Q: The target is a bacterial DUF2442 domain-containing protein: MYKIIDVKAADDYKLIVTFENGVIKEYDIKQKLNEWPFELLKNKAYFRAVKVDVGGYGISWNSDIDLSEYELWNNGKSISLA

The starting binder is a nanobody, numbered sequentially along its chain: AVQLQASGGGFVQPGGSLRLSCAASGFTSSIRSMGWFRQAPGKEREFVSAINWRSGSPYYADSVKGRFTISRDNSKNTVYLQMNSLRAEDTATYYCAASSRRFGPEERVEYWGQGTQVTVSS

Folding the sequences together gives this model.
Amino acid sequence: MYKIIDVKAADDYKLIVTFENGVIKEYDIKQKLNEWPFELLKNKAYFRAVKVDVGGYGISWNSDIDLSEYELWNNGKSISLA
Amino acid sequence: AVQLQASGGGFVQPGGSLRLSCAASGFTSSIRSMGWFRQAPGKEREFVSAINWRSGSPYYADSVKGRFTISRDNSKNTVYLQMNSLRAEDTATYYCAASSRRFGPEERVEYWGQGTQVTVSS
């Protein structure tokens, strides 16, 4: 497992996730926005408030809305930031 | 208080599969995460898998990724661990765990079940 060290909310419901090994993943959360509890993230100000969990095991917006490093790693698209 | 009852352990050959179950009872409305730890003889207890009880987001130790799948049935207050492609090093006592907090270090575990033995040997 590579721990998450940073997350940024980007346009179009994209997350830019940086892992401790230097890999950067872009994760598209739009498919989850139709289901509780993720539907609350349709509010873009709330979506932007995402944080990395202590220990880097995941990211969260609150105790009910989270994504694990496993999800972000497996379903994110590797990218390069210029 | 929360009581955890684990079941489904057994003896299996390498490459085989087992499914563990853990049912929670008592004051279950406080539960935010459930999961599994394991301990082999002479080793420290180690994290295996956990699930956020509300979002369903699963978490796995590296040693089990791609082989084990955690799931839940909220109507039965039960978490399941499907263990595929078992190896000798998976031999351990498996403990169900629950917490009022999201997945985190073992110190956050508030409730432990009795262990169920998993033995993988030819």

A: All structures and effects discussed here are computed predictions rather than measurements, so real binding may differ.

Q: What happens to binding if we go with Y59→W in the binder?

A: It is predicted to get much weaker. In CDR2, Y59 lies against target Y57 and S68 and hydrogen-bonds to target D66. With tryptophan, no reliable binding arrangement emerges. The larger ring lacks tyrosine's hydroxyl, so it plausibly loses that bond and fits poorly.

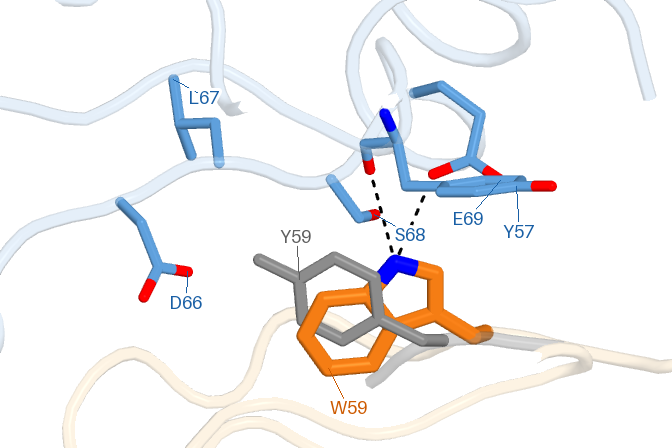
Y59→W near target Y57, D66, L67, S68 and E69, with the old side chain gray, the new one orange and target residues blue. In every panel, a dashed line is a polar contact in that particular model; only those that persist from model to model count as bonds in the text.

Q: True or false: the G104→Y candidate binds less tightly than the starting design.

A: False; it is predicted to bind more tightly. This CDR3 glycine has no stable target contact, whereas tyrosine rests against target Y57. Binder P105 also meets that ring, while binder F103 leaves it and binder R102 stops packing against target S63. The added aromatic surface may outweigh those losses. G104→Y is kept.

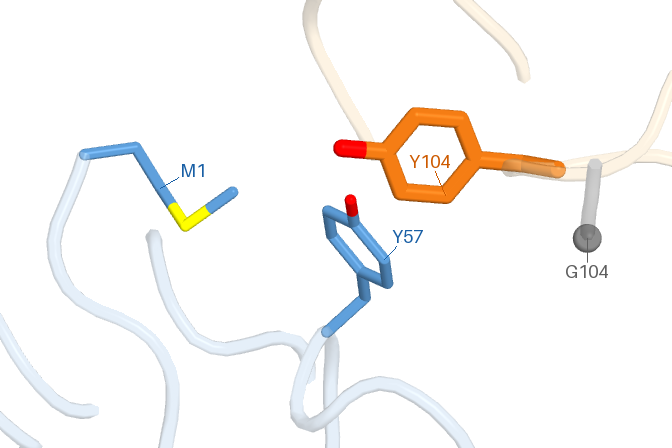
G104→Y with target M1 and Y57.

Q: Is R102→I likely to be harmful to binding?

A: Yes, it is predicted to be very harmful. R102 in CDR3 forms salt bridges with target D53 and D66, and the isoleucine candidate cannot be placed with confidence. A short hydrophobic side chain presumably leaves those carboxylates without their positive partner.

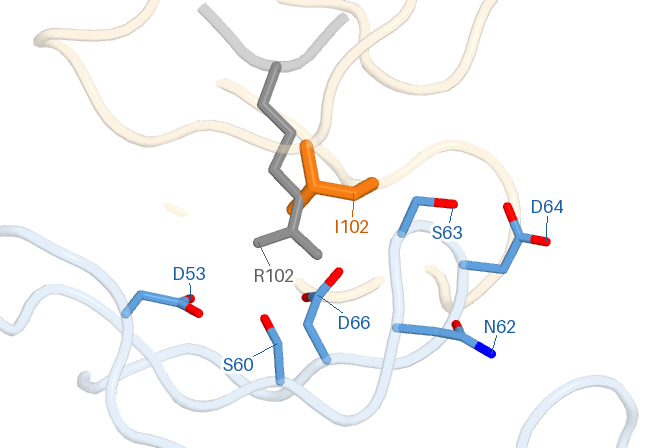
R102→I with target D53, S60, N62, S63, D64 and D66.

Q: Explain what R54→E + P105→A does to binding.

A: It severely impairs predicted binding, leaving no convincing complex. Binder R54 in CDR2 lies against target W36 and forms a salt bridge with target D64, while binder P105 touches target Y57. Glutamate could repel the aspartate, and alanine offers less surface, but their effects cannot be separated.

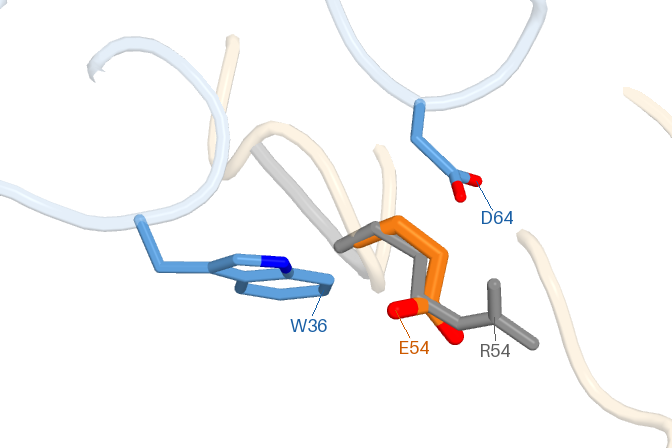
R54→E laid onto the earlier design's pose, with target W36 and D64.

Q: Does R102→Y make this a better binder?

A: No, a far worse one in the prediction, with no dependable placement on the target. Tyrosine can donate a hydrogen bond, but being neutral it cannot replace arginine's salt bridges to target D53 and D66. Charge seems to matter here.

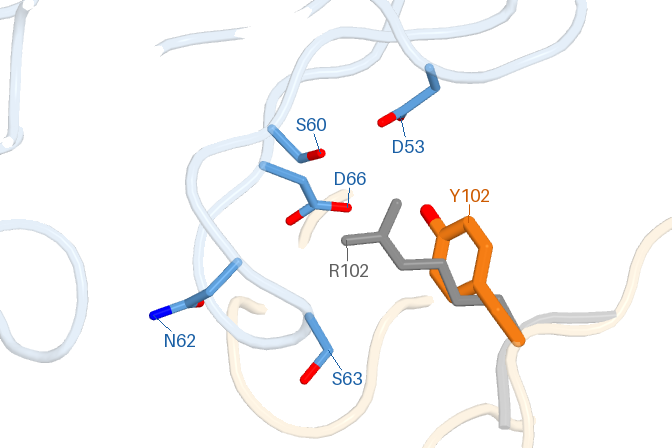
R102→Y laid onto the earlier design's pose, with target D53, S60, N62, S63 and D66.

Q: Briefly: S55→T and binding?

A: It is expected to impair it greatly. S55 in CDR2 sits against target F38 and hydrogen-bonds to target D66. Threonine keeps a hydroxyl, yet the complex becomes uncertain, suggesting there is little room for its extra methyl group.

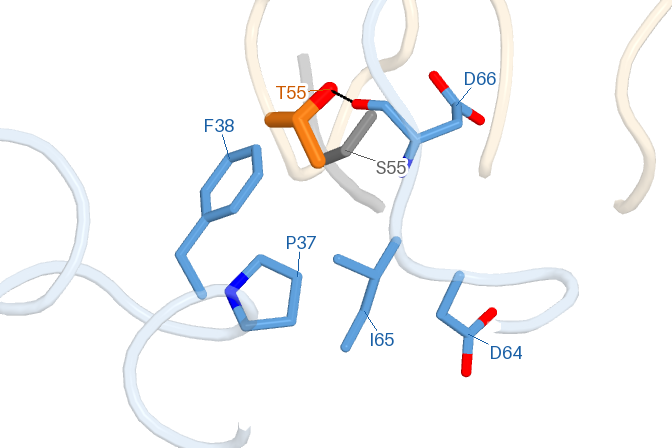
S55→T with target P37, F38, D64, I65 and D66.

Q: What happens to binding if we go with P105→I + E106→G?

A: Predicted binding improves. In CDR3, position 105 trades proline's contact with target Y57 for isoleucine's with target D53, and position 106 has no stable contact either way. Binder R32 and R102 now pack against target S63, and binder Y59 against target D66, although binder Y104 leaves target Y57. The loop may settle differently, and removing a negative charge may suit this acidic site, but neither mutation can be credited alone. Both are carried forward.

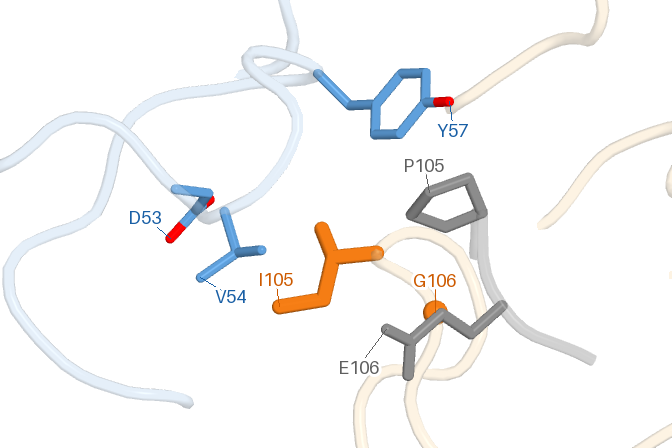
P105→I + E106→G with target D53, V54 and Y57.

Q: True or false: S57→M + R102→S binds less tightly than the best design so far.

A: True, far less tightly by prediction, and its position on the target is unresolved. Binder S57 in CDR2 hydrogen-bonds to the backbone and side chain of target D66, while binder R102 pairs with target D53 and D66. The candidate gives up a hydroxyl and a positive charge, and either loss could be responsible.

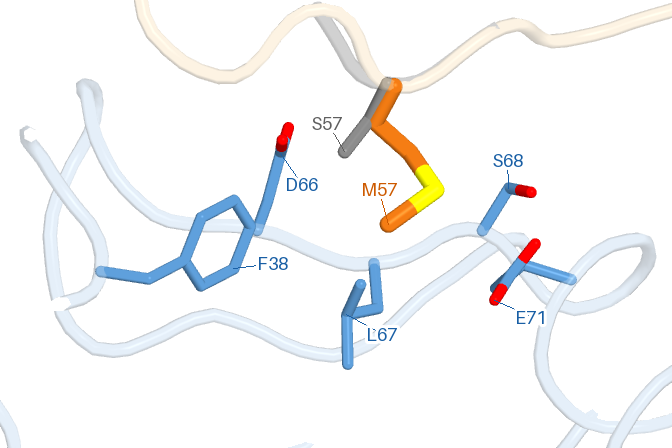
S57→M laid onto the earlier design's pose, with target F38, D66, L67, S68 and E71.

Q: Is I105→R likely to be harmful to binding?

A: Yes, it is expected to be harmful. Arginine hydrogen-bonds to target Y57 but gives up isoleucine's packing against target D53. Packing also disappears between binder R32 and target S63, and between binder Y59 and target D66. Even on an acidic surface, extra positive charge apparently does not make up for a looser fit.

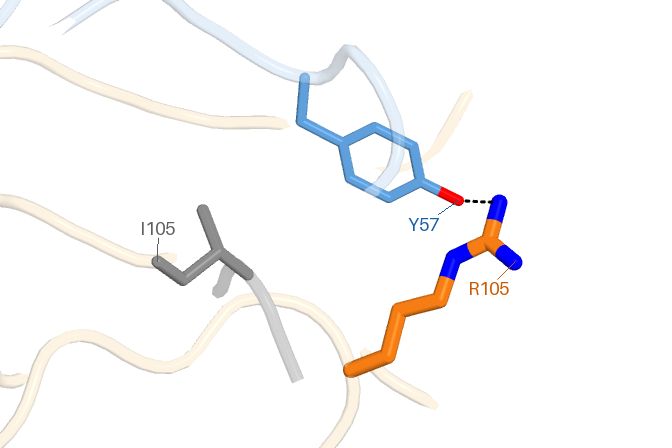
I105→R with target Y57, the old binder laid onto the new pose.

Q: Explain what Y59→H does to binding.

A: It greatly weakens modelled binding. Histidine still touches target S68 but loses tyrosine's hydrogen bond and packing with target D66. Binder S55 and S57 also lose hydrogen bonds to that aspartate, and binder D62 comes close to the like-charged target E69. New contacts with target P37 and Y70 do not compensate. Together with the tryptophan result, this suggests that tyrosine's precisely placed hydroxyl matters.

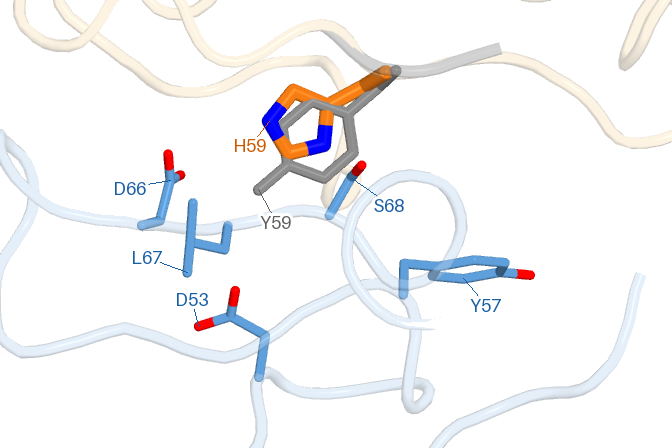
Y59→H with target D53, Y57, D66, L67 and S68.

Q: Does S55→I + I105→M make this a better binder?

A: No, it is predicted to be much worse, with no well-defined complex. Binder S55 loses the hydroxyl that bonds to target D66 and gains bulk beside target F38, while methionine replaces the isoleucine touching target D53. The earlier threonine result makes position 55 a suspect, though this pair cannot establish that.

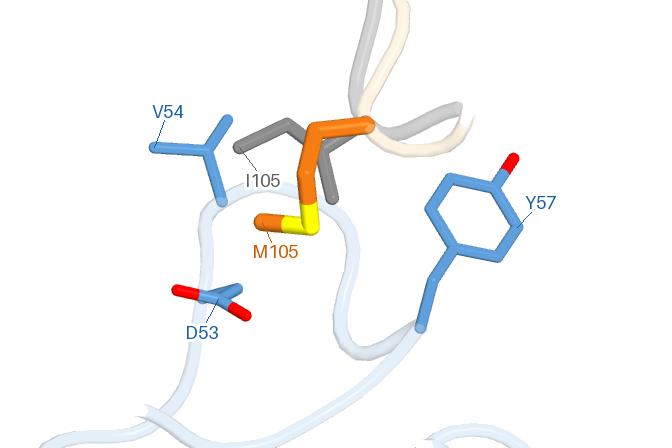
I105→M laid onto the earlier design's pose, with target D53, V54 and Y57.

Q: Briefly: R32→N and binding?

A: It impairs predicted binding. R32 in CDR1 packs against and hydrogen-bonds to target S63, and forms a salt bridge with target D64. The shorter, neutral asparagine manages only a hydrogen bond to the backbone of target S63, and binder I105 slips off target D53. Lost reach and charge are the likely causes.

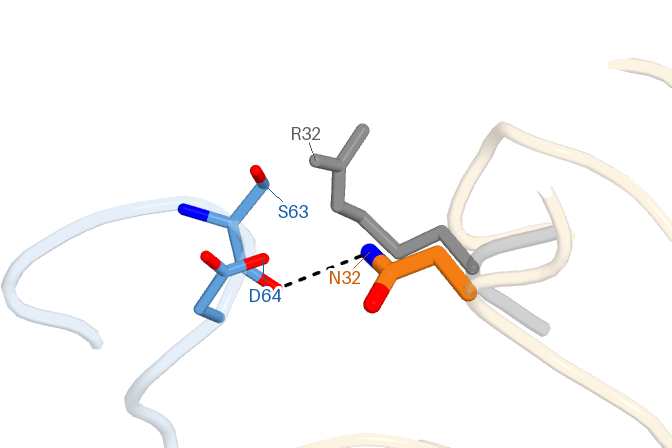
R32→N with target S63 and D64.

Q: What happens if we go with R102→Y now that the binder carries I105 and G106?

A: Computed binding again gets much weaker. Arginine here forms salt bridges with target D53 and D66 and leans on target S63, whereas tyrosine yields no trustworthy arrangement. The altered loop seems just as dependent on that arginine.

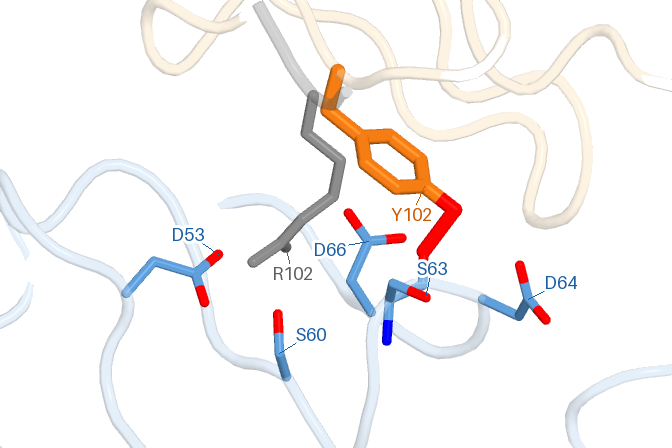
R102→Y with target D53, S60, S63, D64 and D66.

Q: True or false: the W53→R candidate binds less tightly than the best design so far.

A: False; it is expected to bind more tightly. Neither residue at this CDR2 position touches the target consistently. Binder R32 gains a hydrogen bond to the backbone of target S63, while binder Y59 loses its packing against target D66. These contacts do not clearly explain the gain, though longer-range attraction to the acidic surface might. W53→R is kept.

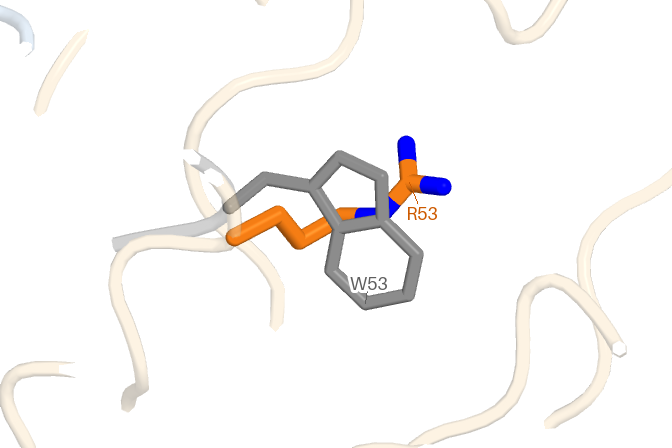
W53→R, with no target residue close enough to be drawn.

Q: Is S57→R likely to be harmful to binding?

A: Yes, the predicted harm is large, and the binder no longer docks convincingly. Serine tucks against target D66, bonding to its backbone and carboxylate. Arginine has a complementary charge but is probably too long for that close geometry, as methionine may have been.

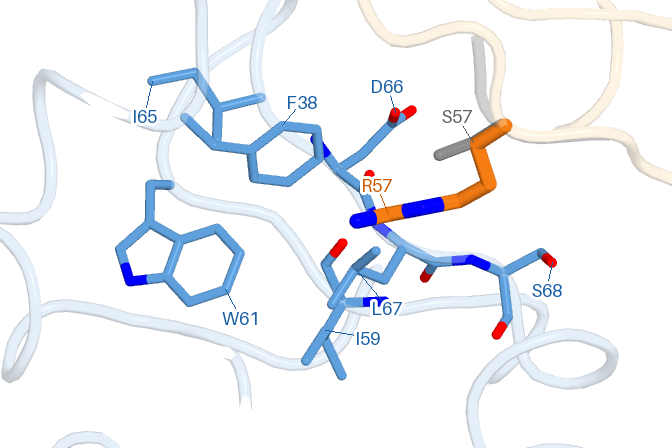
S57→R laid onto the earlier design's pose, with target F38, I59, W61, I65, D66, L67 and S68.

Q: Explain what Y104→H does to binding.

A: It weakens modelled binding. In the best design so far, binder Y104 hydrogen-bonds to target D66. Histidine only grazes target D53, Y57 and D66, and is probably too short to reproduce that bond.

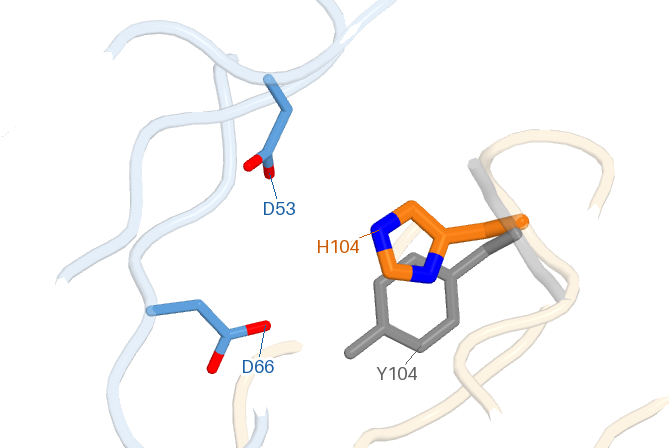
Y104→H with target D53 and D66.

Q: Does Y104→R make this a better binder?

A: No, a far worse one by prediction. Arginine lies against target Y57 instead of bonding to target D66. Binder R102 gains packing against that aspartate, but binder I105 loses target D53. As with histidine, the missing tyrosine hydroxyl may be the problem.

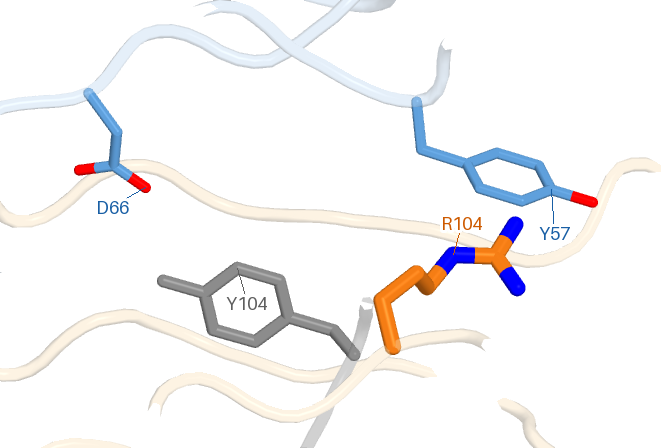
Y104→R with target Y57 and D66.

Q: Briefly: N52→F + P58→R and binding?

A: The pair sharply impairs predicted binding. In CDR2, N52 hydrogen-bonds to target D66 and the backbone of target S63; phenylalanine merely presses against those residues and target D64. Binder position 58 keeps its backbone hydrogen bond to target S68. Binder I105 gains contact with target Y57, but binder R32 loses its hold on target S63, and binder S57 its packing against target D66. A nonpolar ring covering polar groups could be costly, though neither mutation is isolated.

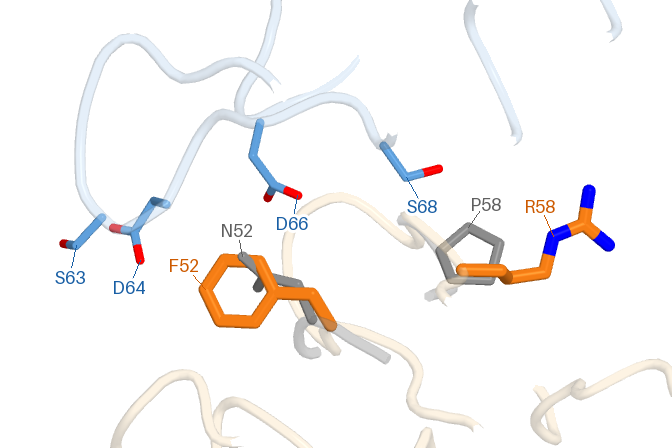
N52→F + P58→R with target S63, D64, D66 and S68.

Q: What happens to binding if we go with N52→Y?

A: It is predicted to get far weaker, with no credible bound arrangement. Despite its hydroxyl, tyrosine probably cannot fit where the compact asparagine bonds to target S63 and D66, which is consistent with the phenylalanine candidate.

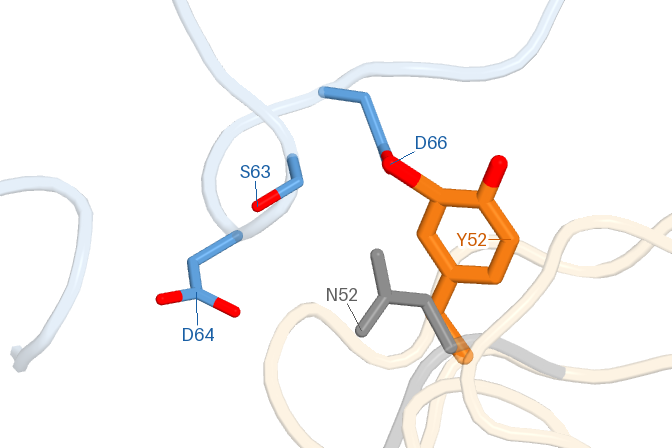
N52→Y with target S63, D64 and D66.

Q: Which design is best overall?

A: The one carrying W53→R + G104→Y + P105→I + E106→G. It is predicted to bind far better than the start, with a confidently modelled interface.

Its sequence is: AVQLQASGGGFVQPGGSLRLSCAASGFTSSIRSMGWFRQAPGKEREFVSAINRRSGSPYYADSVKGRFTISRDNSKNTVYLQMNSLRAEDTATYYCAASSRRFYIGERVEYWGQGTQVTVSS

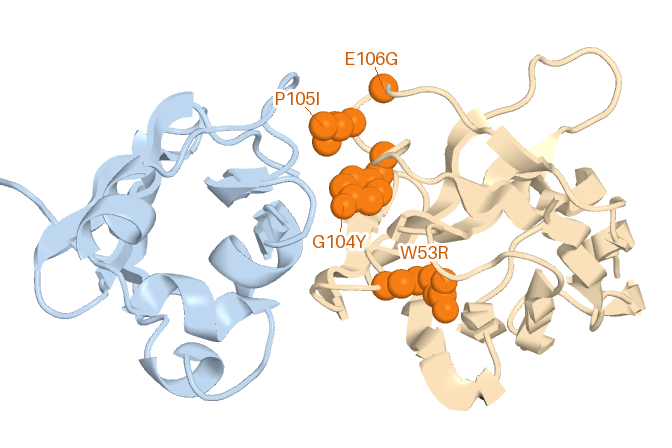
The whole final complex, with the target pale blue, the binder pale orange and side chains that differ from the start as orange spheres.

Q: What does this target want from a binder?

A: The predictions favor a close-fitting polar network around target D66. The binder supplies it through compact hydrogen-bonding side chains at N52, S55 and S57, tyrosine hydroxyls at Y59 and Y104, and the positive charge of R102, which also pairs with target D53. Binder R32 and R54 provide salt bridges to target D64, and isoleucine is favored over arginine for packing at binder position 105. Arginine at binder position 53 is favored without direct contact, while glycine at 106 is supported only alongside I105. Framework residues Y60, D62 and K65 contact the target around M1, E69 and Y70, but no candidate probes their importance.

The predictions argue against enlarging binder positions 52, 55 and 57, replacing the tyrosines at 59 and 104, or removing the arginines that form salt bridges. Although the site is acidic, arginine fares worse at binder positions 57, 104 and 105, so added positive charge appears useful only where it does not displace a well-fitted side chain.